Client: The target is a bacterial GAF domain-containing protein: MTHALNLTLPLKQDRASKDMLRGLAENFANTVQPEIERALKESRIVHFARVLVIDDKYIQVITEYEGDHQEYTEFFRDKLTPVFAAIFALAEEAPDVNDTNKFWDYAKKHNVHSLGMATDGALDFSGSPAGWLFSAYDHKTVRTLQDALVHAG

The starting nanobody, numbered sequentially along its chain, is: EVQLVESGGGVVQPGGSLRLSCAASGFTIRKYVMSWVRQAPGKGPEWVSWIIGILGLTFYADSVKGRFTISRDNSKNTLYLQMNSLRPEDTALYYCARDKNNPKRREIDYSSQGTLVTVSS

A model of the two together, with the target as the first chain:
């Protein structure tokens, strides 16, 4: 099943935190982006991902991934701990990234549910029906698509 | 016990340079947000530079950008601040700090005692 994650984190609003946010944004492409890209590519379960900042008030981590929620969470917490440590330093009420239960609870609390309803039976982090996620390729897995491309070329 | 011990302050003429050091014990600096903070006479604390986590991402206040460089040596558990092109307005008590990760704001849980940097002709 394919899942839509929109982790929308409120940012700390004091001047020092806003200065740090500006620094993170300015250095993102050279430092943070390559680490994220490596982890996403290694996973073979992420279709698309992006990180964006809204009005200096929110940072969003948006991913479309497949597979078990716990496997996803554990993989990315372990592979991207330094990235989440940097993001969580800027976010309000963020837990220690090494506290697995608090990390999971924080992610569930701040996941923004898509409008509509999933058509593939996907469930959200709470076990309720997920919001709508359209797939132009009928929710085929990353591995299925990658394997098809290898055979085609 | 967590301790931060700084050194390297002193008196320098405008345009000069100083290098501050901060040795940490009781914790691993690469796992924390570490910062240099300064406090000029009669003013509140001003964060001038940060280094974050395992990636060692570095950030600077606009007032020092291009002149100051934060770094660390993880094998010595030591934080550094290279201050170049110093100006009289850089005169302050400088100390290194570990971020508390306060849920609402930047806040220090442990800091060094501070070393005075005086920039005057």
């Amino acid at each position: 099943m394919t899942h839509a994650l929109n982790l929308t984190l409120p940012l700390k609003q004091d001047r020092a935190s806003k200065d740090m946010l500006r620094g993170l944004a300015e250095n993102f492409a050279n430092t943070v982006q390559p680490e994220i890209e490596r982890a996403l590519k290694e996973s073979r379960i992420v279709h698309f991902a992006r990180v964006l900042v809204i009005d200096d008030k929110y940072i969003q981590v948006i991913t479309e991934y497949e597979g078990d929620h716990q496997e996803y969470t554990e993989f990315f917490r372990d592979k991207l701990t330094p990235v989440f440590a940097a993001i969580f330093a800027l976010a309000e009420e963020a837990p220690d990234v090494n506290d697995t239960n608090k990390f999971w609870d924080y992610a569930k609390k701040h996941n923004v549910h898509s409008l509509g309803m999933a058509t593939d039976g996907a469930l959200d982090f709470s076990g309720s029906p997920a919001g709508w996620l359209f797939s132009a390729y009928d929710h085929k897995t990353v591995r299925t698509l990658q394997d098809a491309l290898v055979h085609a070329g | 016990e967590v301790q931060l011990v700084e050194s390297g302050g002193g008196v320098v003429q405008p345009g000069g340079s100083l290098r501050l050091s901060c040795a940490a014990s009781g914790f691993t600096i690469r796992k924390y947000v570490m910062s240099w903070v300064r406090q000029a006479p009669g003013k509140g604390p001003e964060w001038v530079s940060w280094i974050i986590g395992i990636l060692g991402l570095t950030f600077y206040a606009d007032s020092v950008k291009g002149r100051f460089t934060i770094s660390r040596d993880n094998s010595k558990n030591t934080l550094y601040l290279q201050m170049n092109s110093l100006r009289p307005e850089d005169t302050a008590l400088y100390y290194c700090a570990r971020d508390k990760n306060n849920p609402k704001r930047r806040e220090i849980d442990y800091s060094s005692q501070g070393t005075l940097v005086t920039v005057s002709s």

Consultant: All structures and binding effects discussed here are predicted rather than measured.

Client: What does R106V do to the binder?

Consultant: It is strongly disfavored by the calculation. Binder R106 lies against target A16, S17 and M20 and hydrogen-bonds to the backbone of A89, despite the like charge of target K12 nearby. With valine, no reliable binding arrangement emerges, probably because it lacks both the reach and the hydrogen-bonding group. The starting design remains the template.

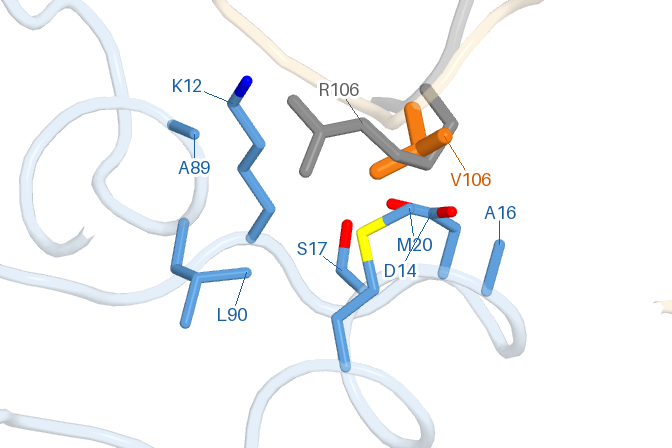
Binder change R106V, with the old side chain gray, the new one orange and target residues, including M20 and A89, blue. The close-ups each come from a single predicted structure, whose polar contacts are dashed; the text follows the consensus of the predictions, so the two can differ.

Client: What about F59L?

Consultant: This mutant outperforms the start in silico and becomes the template. Binder F59 touches target G23 and L24, whereas leucine touches M20 and L24. Nearby, binder Y60 gains a backbone hydrogen bond to target N27, and binder D62 and K65 make new contacts with target E26. The smaller hydrophobic side chain may let this stretch settle against the target helix.

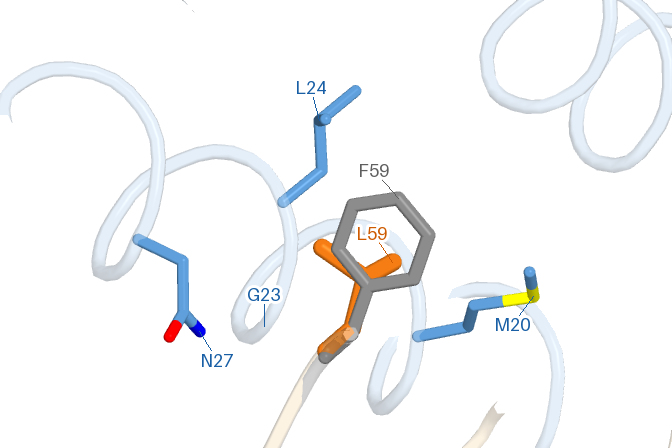
F59L near target M20, G23, L24 and N27, with the old binder laid onto the new pose.

Client: And L59N at that same position?

Consultant: It underperforms badly in silico. Leucine's contacts with target M20 and L24 give way to an uncertain placement of the binder. Asparagine is similar in size but polar, so it likely suits these greasy neighbors poorly.

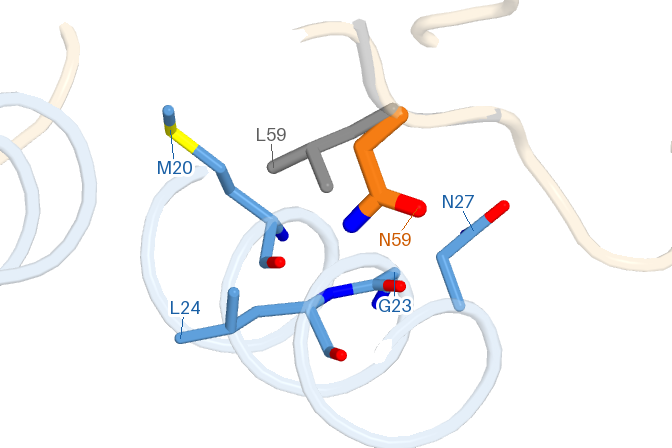
L59N laid onto the template's pose, near target M20 and L24.

Client: How does R106G fare?

Consultant: The calculation heavily disfavors it. In this template, arginine has its earlier contacts plus backbone hydrogen bonds to target D14 and S17. Glycine yields no dependable complex. Removing the side chain presumably sacrifices packing and may also loosen the binder loop.

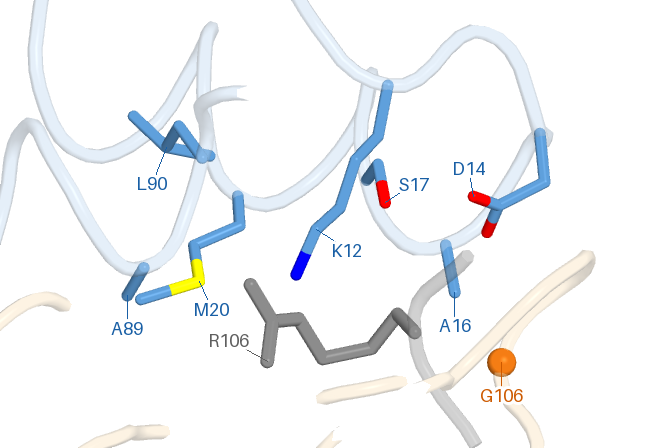
R106G laid onto the template's pose, near target D14, S17, M20 and A89.

Client: What happens next door, with R105Y?

Consultant: The calculation rates it about level with the template, which keeps R105. Both arginine and tyrosine rest against target D14, suggesting that a positive charge adds little here, even beside an acidic residue.

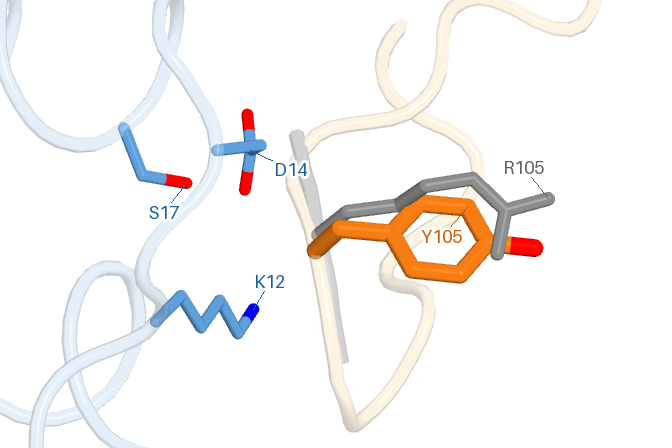
R105Y beside target K12, D14 and S17.

Client: How about R106N?

Consultant: This mutant underperforms by a wide margin in silico, and its position on the target is unresolved. Asparagine can donate hydrogen bonds, but is probably too short to lie along target A16, S17 and M20 and reach the A89 backbone as arginine does.

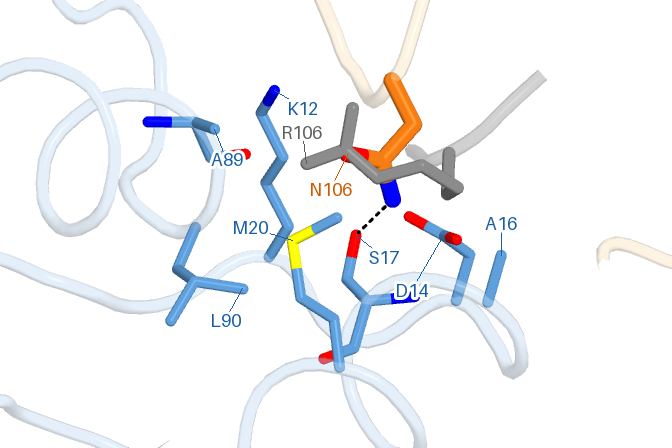
R106N among target A16, S17, M20 and A89.

Client: What does W50Y do?

Consultant: It is disfavored by the calculation. Binder W50 presses against target D19 and M20, while the tyrosine mutant cannot be placed with confidence. Its smaller ring may cover too little of this helical surface.

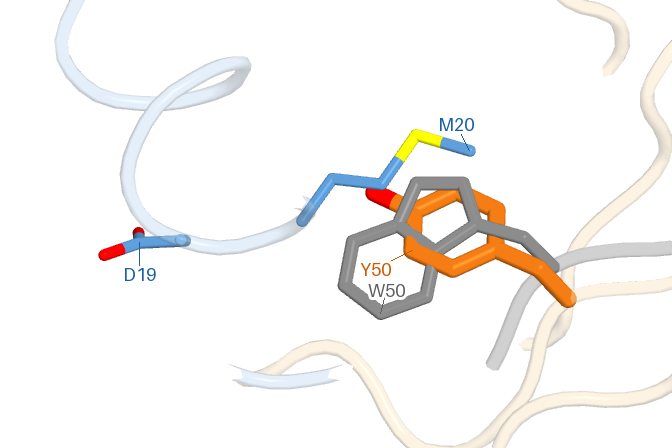
W50Y next to target D19 and M20.

Client: And R105P?

Consultant: The calculation strongly disfavors it. Arginine contacts target D14, but proline leaves no trustworthy model of the complex. Since tyrosine is tolerated, the likely problem is the backbone: proline restricts its angles and removes its amide hydrogen.

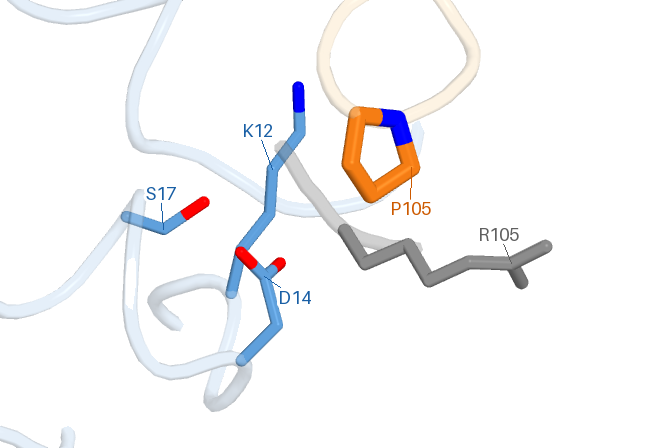
R105P beside target K12, D14 and S17.

Client: How does W50V compare with the template?

Consultant: It underperforms severely in silico. No clear binding mode replaces tryptophan's packing against target D19 and M20. Valine is hydrophobic, but probably much too small to fill the same space.

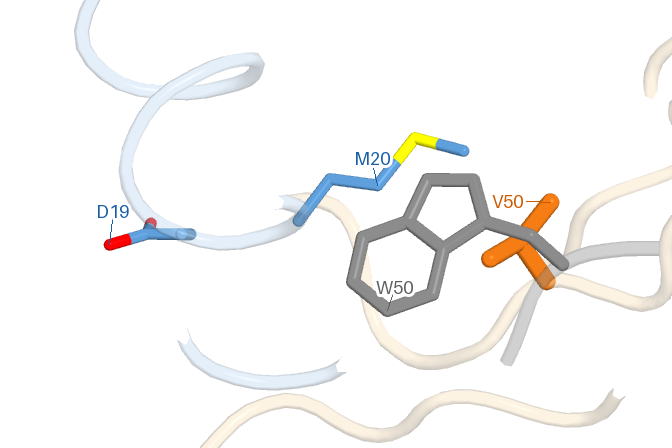
W50V next to target D19 and M20.

Client: What is the result for L59R?

Consultant: It is sharply disfavored by the calculation, with no settled placement. A long, charged side chain replaces the leucine that meets target M20 and L24. Burying a charge there would be costly, which may explain the result.

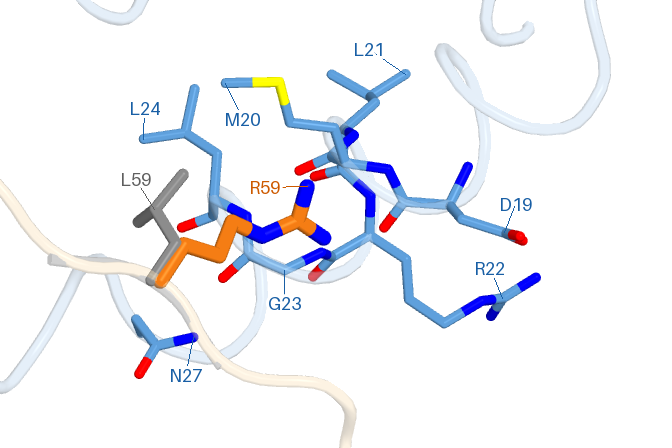
L59R laid onto the template's pose, near target M20, R22, G23 and L24.

Client: And W50L?

Consultant: In silico, it greatly underperforms the template. Tryptophan's contacts with target D19 and M20 again give way to an uncertain complex. Both aliphatic replacements fare worse than tyrosine, suggesting that a broad aromatic face matters here.

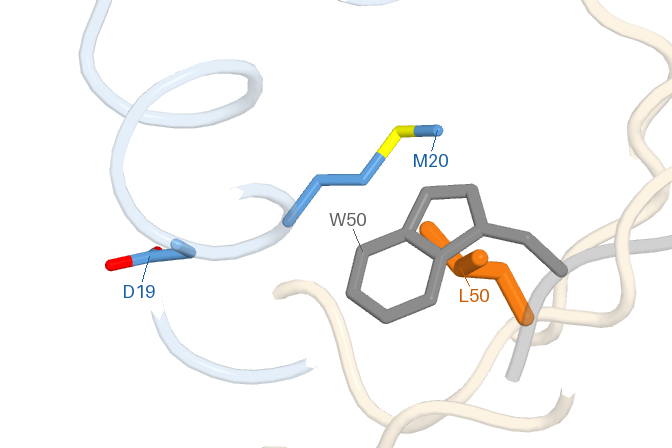
W50L next to target D19 and M20.

Client: What comes of V33H?

Consultant: The calculation disfavors it. Binder V33 only grazes target M20 and A89, and histidine grazes A85 and A89. Elsewhere, binder I54 gains target P82, and binder L57 trades target V32 for L24 and N27. Binder I52 loses target A85, and binder Y60 loses its hydrogen bond to target N27. The bulkier ring seems to disturb its neighbors while adding little itself.

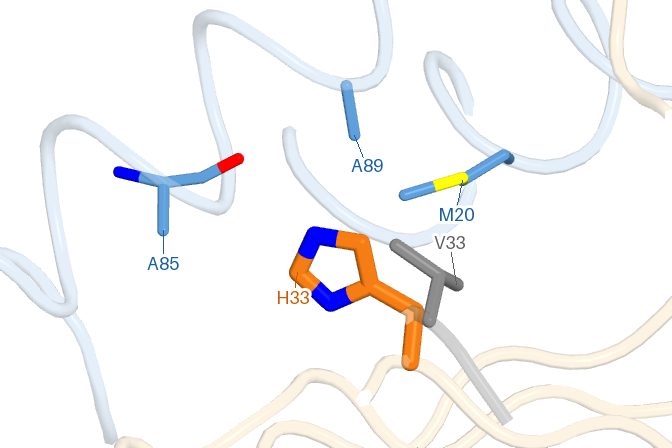
V33H near target M20, A85 and A89.

Client: How does I54E do?

Consultant: It is favored by the calculation and joins F59L in the template. Isoleucine and glutamate both merely brush target N98, so the contacts do not explain the gain.

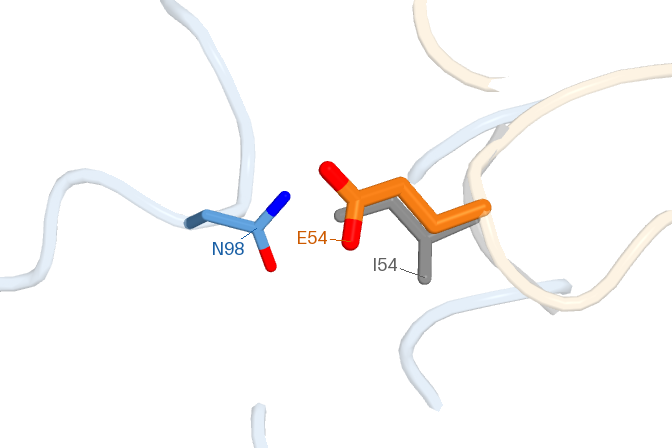
I54E beside target N98.

Client: What about L59Y?

Consultant: It underperforms in silico. In the current template, leucine contacts target M20, G23, L24 and N27. Tyrosine instead meets D19, R22 and G23, hydrogen-bonding to R22. Among other shifts, binder V33 and W50 gain target M20 and A16 respectively, while binder I52 loses target A85. The new contacts apparently do not repay moving this side chain off the hydrophobic patch.

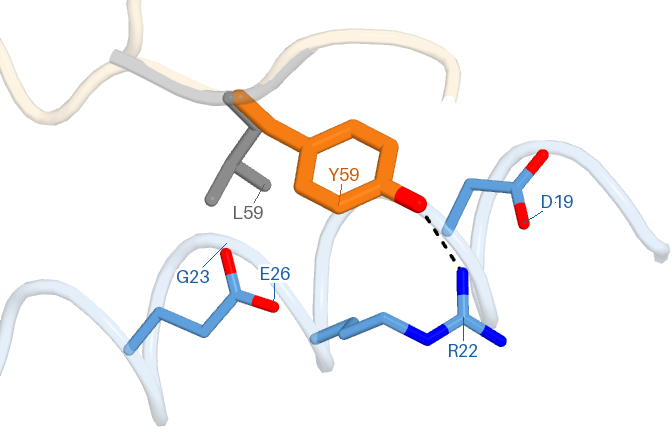
L59Y near target D19, R22, G23 and E26, with the old binder laid onto the new pose.

Client: And P103A?

Consultant: The calculation strongly favors it, and it is carried into the template. Alanine keeps the backbone-to-backbone hydrogen bond with target E93 but gives up proline's packing there, and the binder shifts. Binder W50 gains target A16, binder E54 gains target P82, and binder D62 forms a salt bridge with target R22. Binder I52 loses target M20 and A85, and binder L59 loses target L24. Releasing proline's constraint may allow a better overall fit.

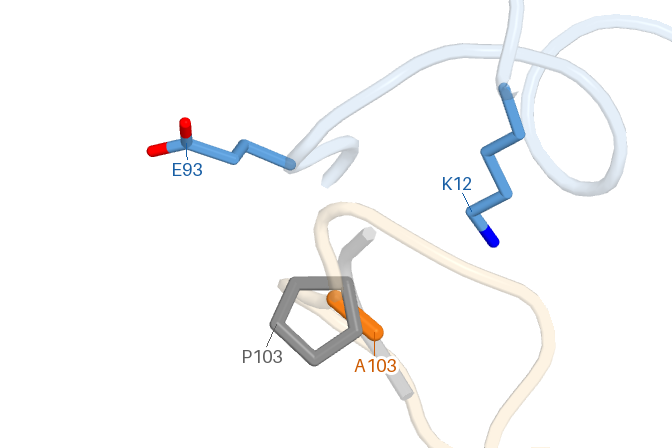
P103A near target K12 and E93.

Client: What does K31D do?

Consultant: This mutant underperforms the template in silico. Binder K31 has only a glancing contact with target N98, and aspartate has no persistent contact at all. The charge reversal may matter, but so small a contact does not establish a cause.

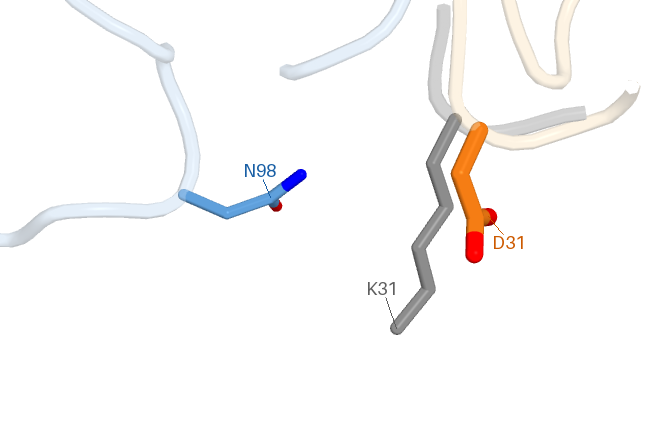
K31D beside target N98.

Client: Which design comes out best overall?

Consultant: F59L+I54E+P103A, which far outperforms the start in silico and has a confidently predicted interface. Its sequence is: EVQLVESGGGVVQPGGSLRLSCAASGFTIRKYVMSWVRQAPGKGPEWVSWIIGELGLTLYADSVKGRFTISRDNSKNTLYLQMNSLRPEDTALYYCARDKNNAKRREIDYSSQGTLVTVSS

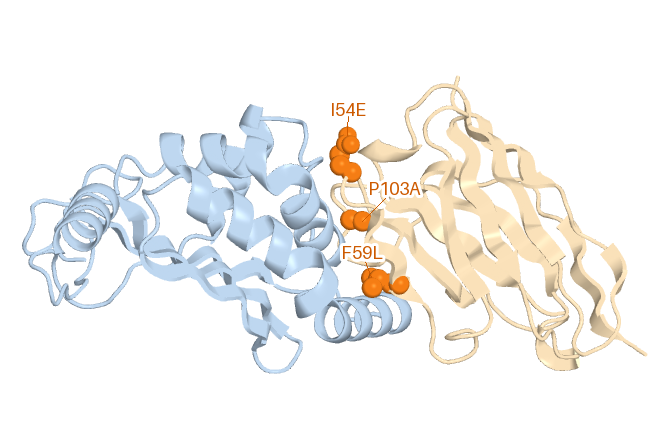
The whole final complex, with the target pale blue, the binder pale orange and the side chains that differ from the start as orange spheres.

Client: So what does this target want from a binder?

Consultant: The predictions favor three binder side chains gathered around target M20: a broad tryptophan at 50, a compact hydrophobic leucine at 59, and an arginine at 106 that reaches the backbone of target A89. They also favor alanine over proline at binder 103, where the backbone pairs with target E93, and glutamate over isoleucine at binder 54, for less clear reasons. Binder 105 accepts arginine or tyrosine.

Around this core, the model has binder I52, L55 and L57 resting on target helices, and binder D62 and K65 forming salt bridges with target R22 and E26, though no mutant tests those positions.

The predictions argue against smaller residues at binder 50 or 106, polar, charged or aromatic residues at 59, proline at 105, histidine at 33 and aspartate at 31.